# Minibinder design against a PqqD family protein

The target is a PqqD family protein from Schekmanbacteria bacterium.

Target sequence: MKTKLLERVPVPSEKILSRIENAKAVIFDDSVGEPYLLNETGTLIWQLCDGNLKIKEIIEILCQQFEDDPSRIEKEVLDFIDKLKEKKIISLE

Starting binder: MSRKSAWYEMYMALVERVRELIRMLQEVKENPELRRIYYRDLLNQLFDLLFEIQDEIEEAEKKAQ

Predicted complex (target, then binder):
């Protein structure tokens, strides 16, 4: 179950627009007219959700950049990706 | 209280302007002529305003610490 999830690739939905300023992203879902403001942590994860990386690879990259507990990083990434999927900002392929 | 009230009124005015821009974007995108002329400029204005809101939130958080 979890292993199959980690092999999935987060892909931005087609009508999602985004910009980044001062290490914080703003996402706009043009299909429903909804904006989303991301903090710095969410922005880092979002930048890696570009359709080219498996979830496990996103986690590995972040674990190499941060000296924090890998289990905490994994939980935070999975929780955030679940939120993006719930809002249809991404799909898992 | 009065400081929170003034900041909150400014913040809500920004939010209301965002809603207006989104409404205008949705109307403009349904008309091919208006979309070609106005959509990108309105979208740029929307993002500028959303970043302004994000900056105001960050400043308020710094003052609360």
């Amino acid at each position: 179950m979890k292993t199959k999830l980690l092999e999935r690739v987060p892909v931005p939905s087609e009508k999602i627009l985004s910009r980044i300023e001062n290490a914080k992203a703003v996402i706009f879902d043009d299909s429903v007219g909804e904006p989303y403001l991301l903090n710095e942590t969410g922005t880092l994860i979002w930048q890696l959700c570009d359709g080219n990386l498996k979830i496990k690879e996103i986690i590995e990259i972040l674990c190499q950049q941060f000296e924090d507990d890998p289990s905490r990083i994994e939980k935070e990434v999975l929780d955030f990706i679940d939120k993006l999927k719930e809002k249809k900002i991404i799909s898992l392929e | 209280m009065s400081r929170k009230s003034a900041w909150y009124e400014m913040y809500m005015a920004l939010v209301e302007r965002v809603r207006e821009l989104i409404r205008m974007l949705q109307e403009v995108k349904e008309n091919p002529e208006l979309r070609r002329i106005y959509y990108r400029d309105l979208l740029n204005q929307l993002f500028d305003l959303l970043f302004e809101i994000q900056d105001e939130i960050e400043e308020a958080e710094k003052k609360a610490q």

Nothing here rests on a binding measurement; every structure and effect is predicted.

## 1. Phe47Leu + Leu50Phe + Asp55Tyr + Glu58Trp

Engineered into the starting design, Phe47Leu + Leu50Phe + Asp55Tyr + Glu58Trp greatly loosens predicted binding. The mutant has no reliable bound structure. In the starting binder's second helix, Phe47 lies across target Leu17, Ser18, Arg19, Val26 and Phe28, Leu50 meets target Val26 and Pro35, and Glu58 pairs with target Lys24; Asp55 has no stable partner. Swapping the large and small hydrophobes may spoil the fit, and tryptophan cannot keep the salt bridge.

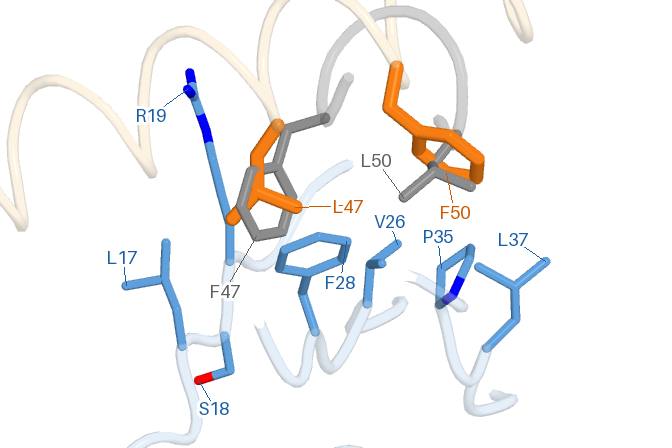
Phe47Leu + Leu50Phe near target Arg19, Val26, Phe28 and Pro35, with old side chains gray, new ones orange and target residues blue. Here and below, any dashes link polar atoms that lie close in one sampled model; the discussion ignores those that don't recur across predictions.

## 2. Tyr39Phe + Phe47Tyr

Here Tyr39Phe + Phe47Tyr sharply lowers predicted binding, leaving the binder's placement uncertain. Binder position 39 loses the ability to hydrogen-bond to target Asp30, while position 47 brings a hydroxyl to a largely hydrophobic contact. Either could be responsible.

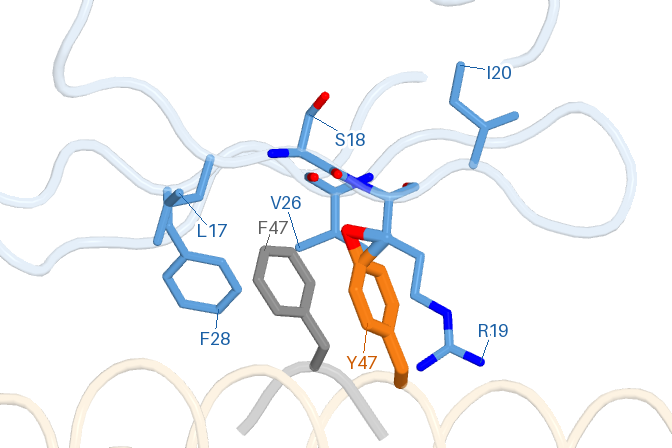
Phe47Tyr beside target Leu17, Arg19, Val26 and Phe28.

## 3. Leu25Ile + Gln26Met + Asn44Gln + Phe51Met

Leu25Ile + Gln26Met + Asn44Gln + Phe51Met does this to the binder: computed affinity falls steeply. No dependable complex emerges. In the starting binder, first-helix Leu25 rests on target Phe28 and Gln26 only grazes the surface. Asn44 hydrogen-bonds to target Arg19, and Phe51 covers target Arg19, Ile20, Glu21 and Val26. Changes in branching, length and aromatic surface may together upset a close fit.

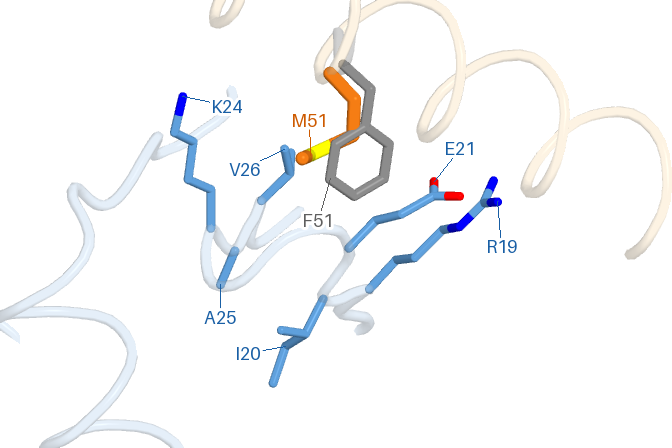
Phe51Met beside target Arg19, Ile20, Glu21 and Val26.

## 4. Gln26Met + Phe51Met + Gln54Lys + Glu58Asp

With the starting design as the baseline, Gln26Met + Phe51Met + Gln54Lys + Glu58Asp greatly lowers predicted affinity. The binding mode is unresolved. Binder Gln54 normally lies against target Lys24 and Leu37 and hydrogen-bonds to the backbone of target Ala25 and Leu38. A lysine here may repel Lys24, just as the shorter Asp58 may struggle to reach it. The methionines, shared with mutant 3, are also suspects.

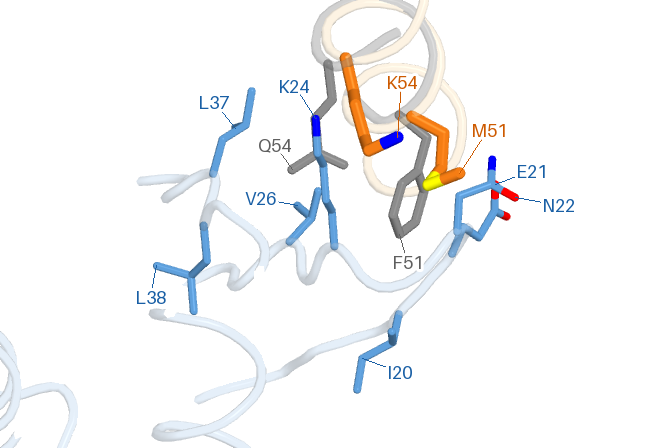
Phe51Met + Gln54Lys laid onto the earlier pose, near target Glu21, Lys24, Val26 and Leu37.

## 5. Gln26Met + Lys29Ser

Predicted binding strength for Gln26Met + Lys29Ser seems far lower than for the best design so far. Binder Met26 settles against target Gly33, but Ser29 hardly reaches target Asp30, with which the lysine made a salt bridge and a backbone hydrogen bond. Elsewhere, binder Asn44 loses its bond to target Arg19, and Gln54 its bond to target Ala25. New salt bridges, from binder Arg35 to target Asp30 and binder Asp48 to target Arg19, apparently do not compensate.

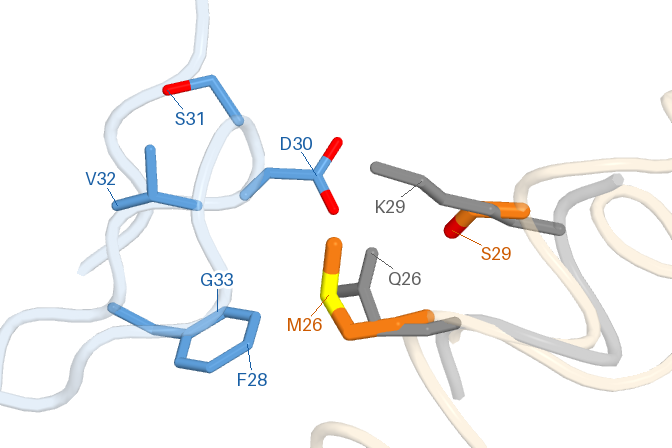
Gln26Met + Lys29Ser near target Phe28, Asp30 and Gly33.

## 6. Leu25Arg + Phe47Tyr + Gln54Glu + Glu58Phe

The expected consequence of Leu25Arg + Phe47Tyr + Gln54Glu + Glu58Phe is much weaker binding. No clear docking arrangement remains. The binder's contacts with target Phe28 become more polar at both 25 and 47. Glutamate at 54 cannot donate side-chain hydrogen bonds as glutamine does, and Phe58 cannot form a salt bridge with target Lys24. Each is a plausible cost.

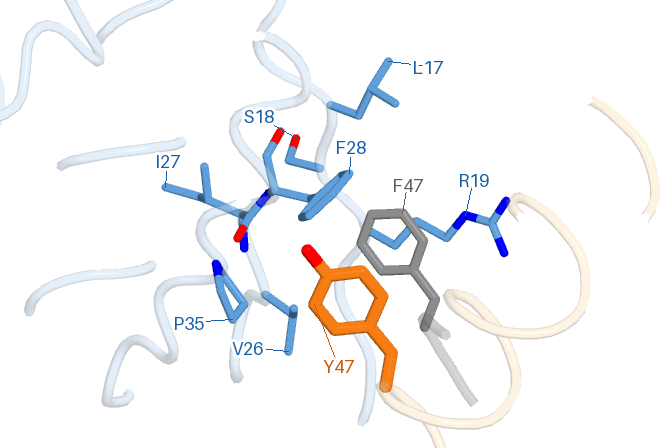
Phe47Tyr laid onto the earlier pose, near target Leu17, Arg19, Val26 and Phe28.

## 7. Leu25Met + Phe51Tyr

Built into the best design so far, Leu25Met + Phe51Tyr greatly loosens modelled binding. Binder Met25 still rests on target Phe28. Tyr51 gains hydrogen bonds to the backbone of target Arg19, Glu21 and Lys24, and the salt bridges seen in mutant 5 reappear. However, position 51 loses contact with target Ile20, and binder Gln54 loses its bond to target Ala25. The contacts do not readily explain so large a drop, though burying a hydroxyl may cost more than its bonds repay.

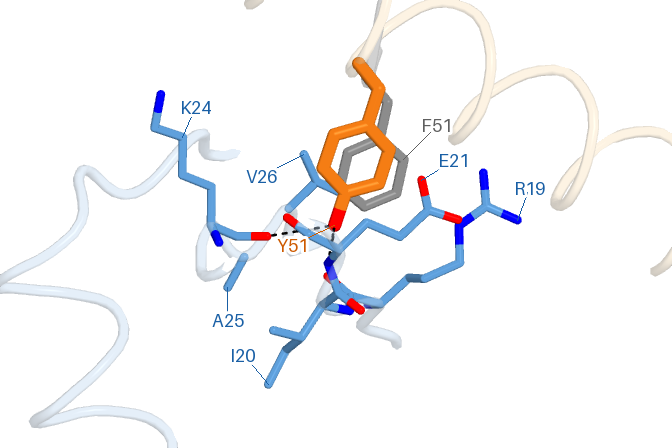
Phe51Tyr beside target Arg19, Ile20, Glu21, Lys24 and Val26.

## 8. Leu43Met + Leu50His

Here Leu43Met + Leu50His strongly lowers predicted binding, and the binder finds no trustworthy position. Its Leu43 ordinarily sits against target Leu17 and Phe28. Methionine keeps that contact's hydrophobic character, so the polar His50 facing target Val26 and Pro35 is the likelier problem, although the two are not separated.

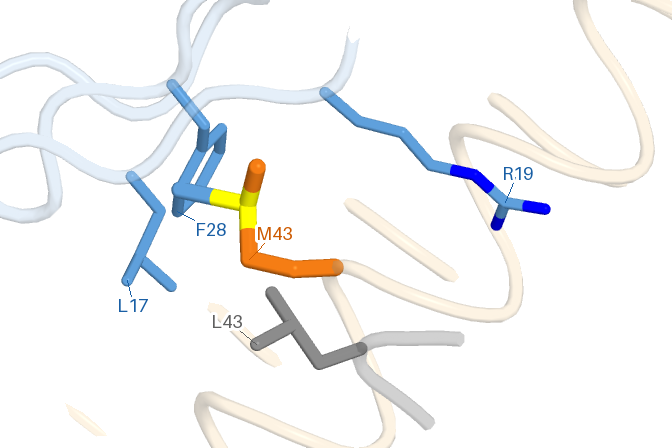
Leu43Met beside target Leu17, Arg19 and Phe28.

## 9. Phe47Glu + Leu50Thr

What Phe47Glu + Leu50Thr does to this binder is cut its predicted affinity severely. The complex is poorly defined. Glu47 might in principle pair with target Arg19, but it replaces a ring that covers hydrophobic strand residues, while Thr50 offers target Val26 and Pro35 less nonpolar surface. Together they probably strip away the center of this contact.

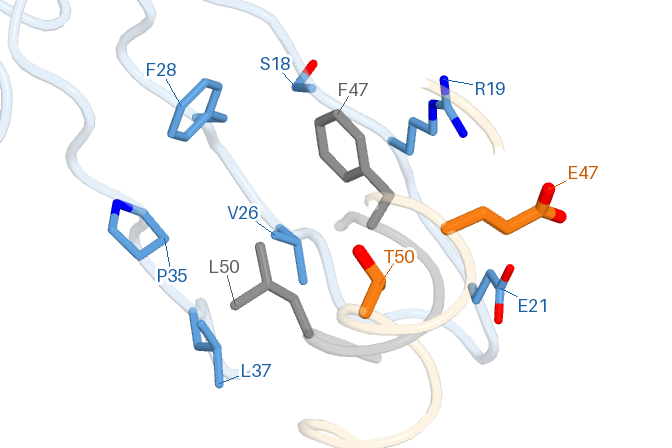
Phe47Glu + Leu50Thr laid onto the earlier pose, near target Arg19, Val26, Phe28 and Pro35.

## 10. Asn44Tyr + Leu50Gln + Asp55Asn + Ile57Asp

Relative to the best design so far, Asn44Tyr + Leu50Gln + Asp55Asn + Ile57Asp greatly lowers computed affinity. No credible bound model results. A bulky ring replaces the binder's hydrogen-bond partner for target Arg19, position 50 turns polar again, and a charge replaces Ile57, which brushed target Leu37. Lost hydrophobic contact may contribute; position 55 had no lasting contact to lose.

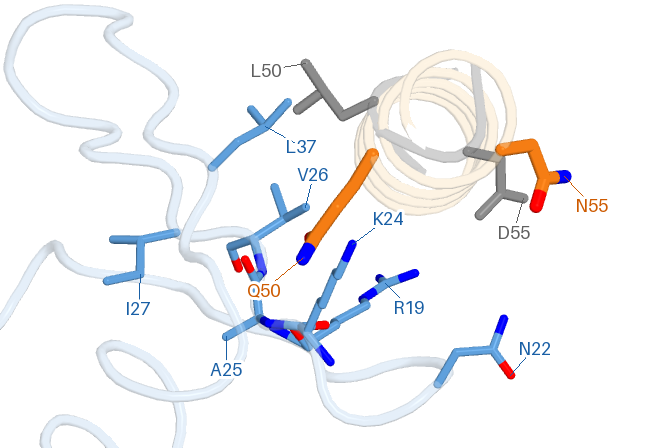
Leu50Gln + Asp55Asn laid onto the earlier pose, near target Lys24, Val26 and Leu37.

## 11. Ser2Arg + Leu14Gln + Tyr39Arg + Gln54Leu

Predicted binding strength for Ser2Arg + Leu14Gln + Tyr39Arg + Gln54Leu seems higher than for the starting design. Binder Arg39 turns a hydrogen bond with target Asp30 into a salt bridge. Leu54 gives up glutamine's backbone bonds but stays against target Lys24 and Leu37, where a nonpolar side chain may fit well, and binder Glu58 now also leans on Lys24. Positions 2 and 14 make no persistent contact before or after, so 39 and 54 are the likelier contributors. All four replacements carry forward as the best design so far.

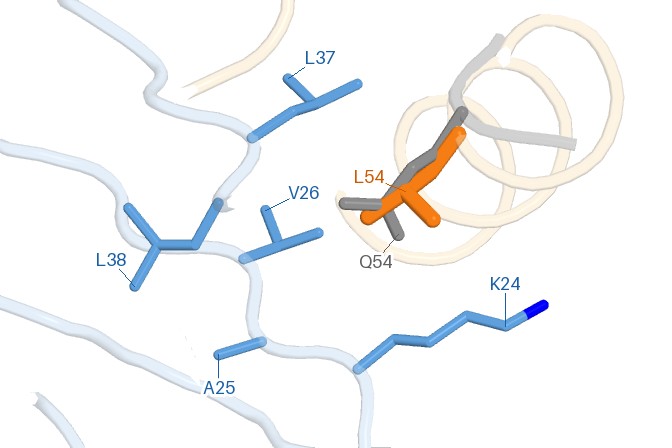
Gln54Leu beside target Lys24, Ala25, Leu37 and Leu38.

## 12. Tyr8His + Phe51Met

The predicted consequence of Tyr8His + Phe51Met is greatly weakened binding. In the binder's N-terminal loop, Tyr8 contacts target Leu37, Leu38 and Asn39. His8 keeps the backbone hydrogen bond to Leu37 but loses contact with Leu38. Met51 touches the same residues as phenylalanine, and binder Asp48 trades an unfavorable approach to target Glu21 for a salt bridge with target Arg19. These changes hardly account for the size of the loss; smaller side chains may simply cover the surface less well.

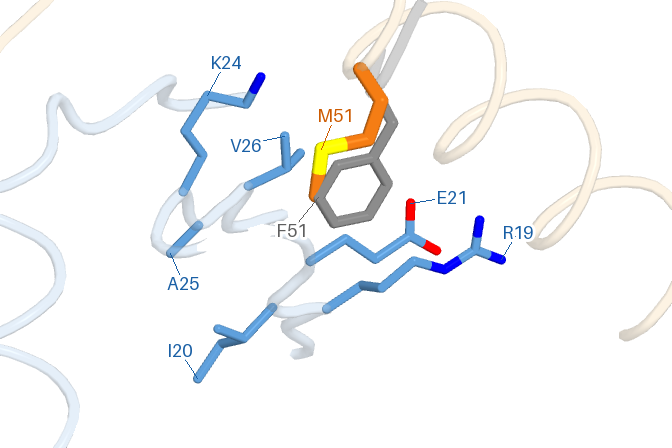
Phe51Met beside target Arg19, Ile20, Glu21 and Val26.

## 13. Ala6Ile + Trp7Tyr + Met10Phe + Leu54His

Introduced into the best design so far, Ala6Ile + Trp7Tyr + Met10Phe + Leu54His loosens predicted binding. In the binder's loop, Ile6 reaches only target Phe80, as alanine did, and keeps the backbone bond to target Asn39. Tyr7 retains tryptophan's contacts with target Leu38, Phe80 and Lys83 but loses Lys87. Position 10 shifts from target Leu37 to Pro35, and His54 adds a bond to the backbone of target Leu38. The smaller ring at 7 is one possible cause.

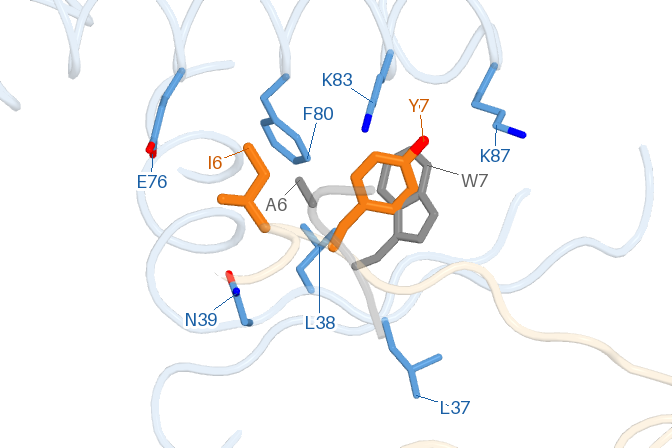
Ala6Ile + Trp7Tyr near target Leu38, Asn39, Phe80, Lys83 and Lys87.

## 14. Ser5Asn + Ala6Phe

Here Ser5Asn + Ala6Phe raises predicted binding. Binder Phe6 keeps the backbone bond to target Asn39 and the contact with target Phe80, and extends to target Thr41, Gly42, Ile45 and Glu76. Its ring appears to fill a space between helices that neither alanine nor isoleucine spans. Binder position 5 also goes from skimming Asn39 to making a backbone hydrogen bond with it. Both replacements join the best design so far.

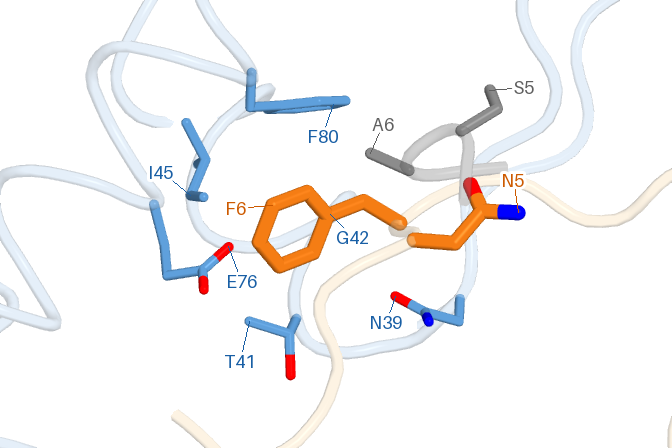
Ser5Asn + Ala6Phe near target Asn39, Thr41, Gly42, Ile45, Glu76 and Phe80.

## 15. Phe6Ala + Glu9Asn

The effect of Phe6Ala + Glu9Asn on this binder is lower computed affinity. Ala6 retains target Asn39 and Phe80 but gives up Thr41, Gly42, Ile45 and Glu76. Binder position 9 has no stable contact in either form, which points to the missing ring.

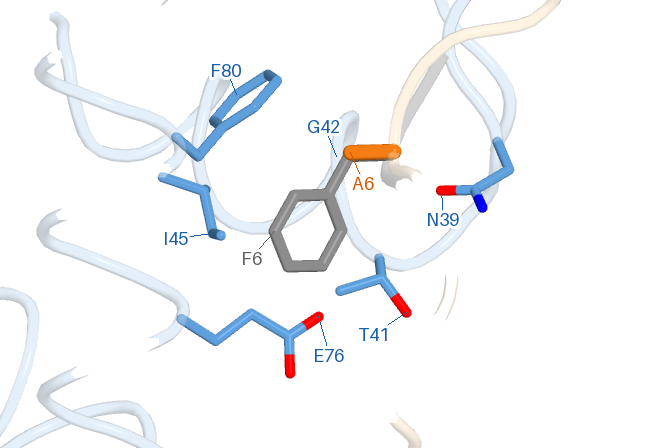
Phe6Ala beside target Thr41, Gly42, Ile45, Glu76 and Phe80.

## 16. Phe6Ala + Arg40Lys

With the best design so far as the baseline, Phe6Ala + Arg40Lys lowers predicted affinity. The same contacts disappear at binder position 6, while neither residue at 40 engages the target consistently. Two losses with different companion replacements, both with Asn5 retained, suggest that Phe6 supplies much of the gain in mutant 14.

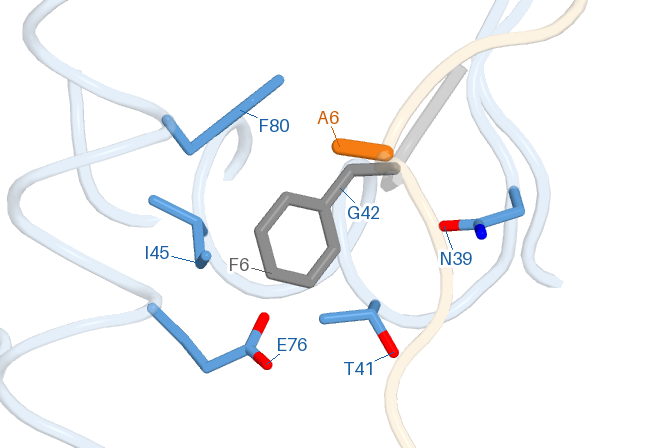
Phe6Ala near target Asn39, Gly42, Ile45 and Phe80.

## 17. Lys4Arg + Glu30Lys

Predicted binding strength for Lys4Arg + Glu30Lys seems about level with the best design so far. Binder Lys4 sits near the like charge of target Arg72, whereas Arg4 lies against target Glu76. Binder position 30 stays without a regular partner. The apparently better surroundings at 4 bring no clear benefit, and neither replacement is kept.

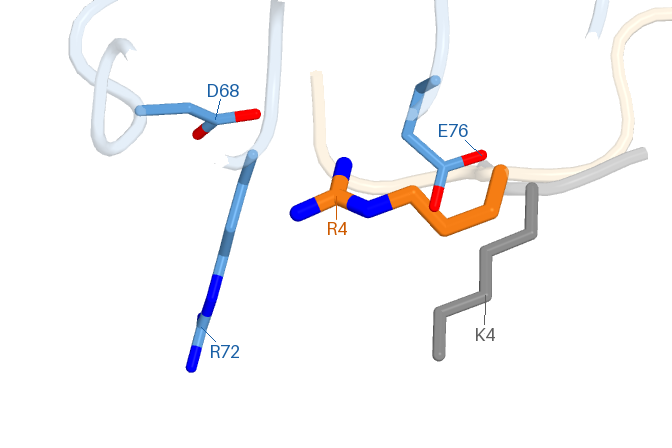
Lys4Arg near target Asp68, Arg72 and Glu76.

## 18. Leu46Phe + Leu50Lys

The expected consequence of Leu46Phe + Leu50Lys is far weaker binding, with no convincing bound structure. Binder Leu46 normally rests on target Phe28, where a ring may crowd its neighbors. Lys50 brings a charge to the nonpolar target Val26 and Pro35, probably a costly mismatch.

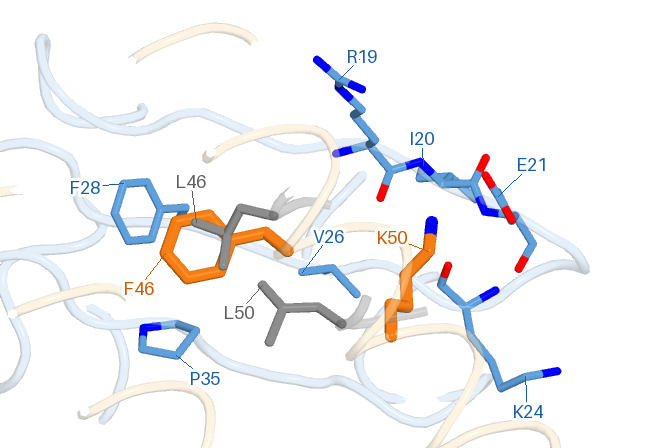
Leu46Phe + Leu50Lys laid onto the earlier pose, near target Val26, Phe28 and Pro35.

## The final design

Mutant 14 is the best overall, carrying Ser2Arg + Ser5Asn + Ala6Phe + Leu14Gln + Tyr39Arg + Gln54Leu. It is predicted to bind far better than the starting design, with a confidently modelled interface.

Final binder: MRRKNFWYEMYMAQVERVRELIRMLQEVKENPELRRIYRRDLLNQLFDLLFEILDEIEEAEKKAQ

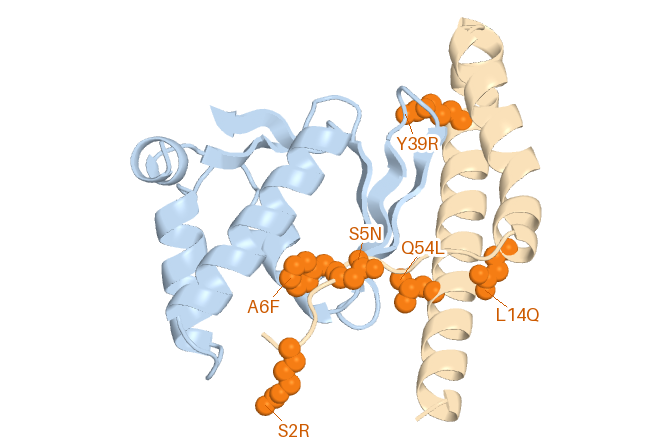
The final complex, with the target pale blue, the binder pale orange and side chains that differ from the start as orange spheres.

## What this target wants

The predictions favor a closely fitted hydrophobic face against the target's strands. Binder Ile22, Leu25, Leu43, Leu46 and Phe47 surround target Phe28, while Leu50 and Phe51 cover target Val26 and its neighbors. Every mutant altering 47, 50 or 51 fares far worse, though always alongside other replacements, so phenylalanine, leucine and phenylalanine remain the preferred choices.

Around that face, the models favor long, positive binder side chains at 29 and 39 for target Asp30, and Asn44 for target Arg19. Binder Leu54 suits target Lys24 and Leu37, with Glu58 supplying the opposite charge to Lys24.

The binder's N-terminal loop provides another anchor, through backbone bonds to target Leu37 and Asn39 and large aromatics at 6, 7 and 8. Phe6, reaching target Gly42, Ile45 and Phe80, is the best-supported improvement. In the final model, binder Trp7 lies among target Tyr36, Leu38, Phe80, Leu84, Lys87 and Ile89.

The predictions argue against polar or charged residues in the hydrophobic face, shortening binder Lys29 and shrinking the loop's aromatics. Extra hydrogen bonds or salt bridges do not appear to make up for lost packing.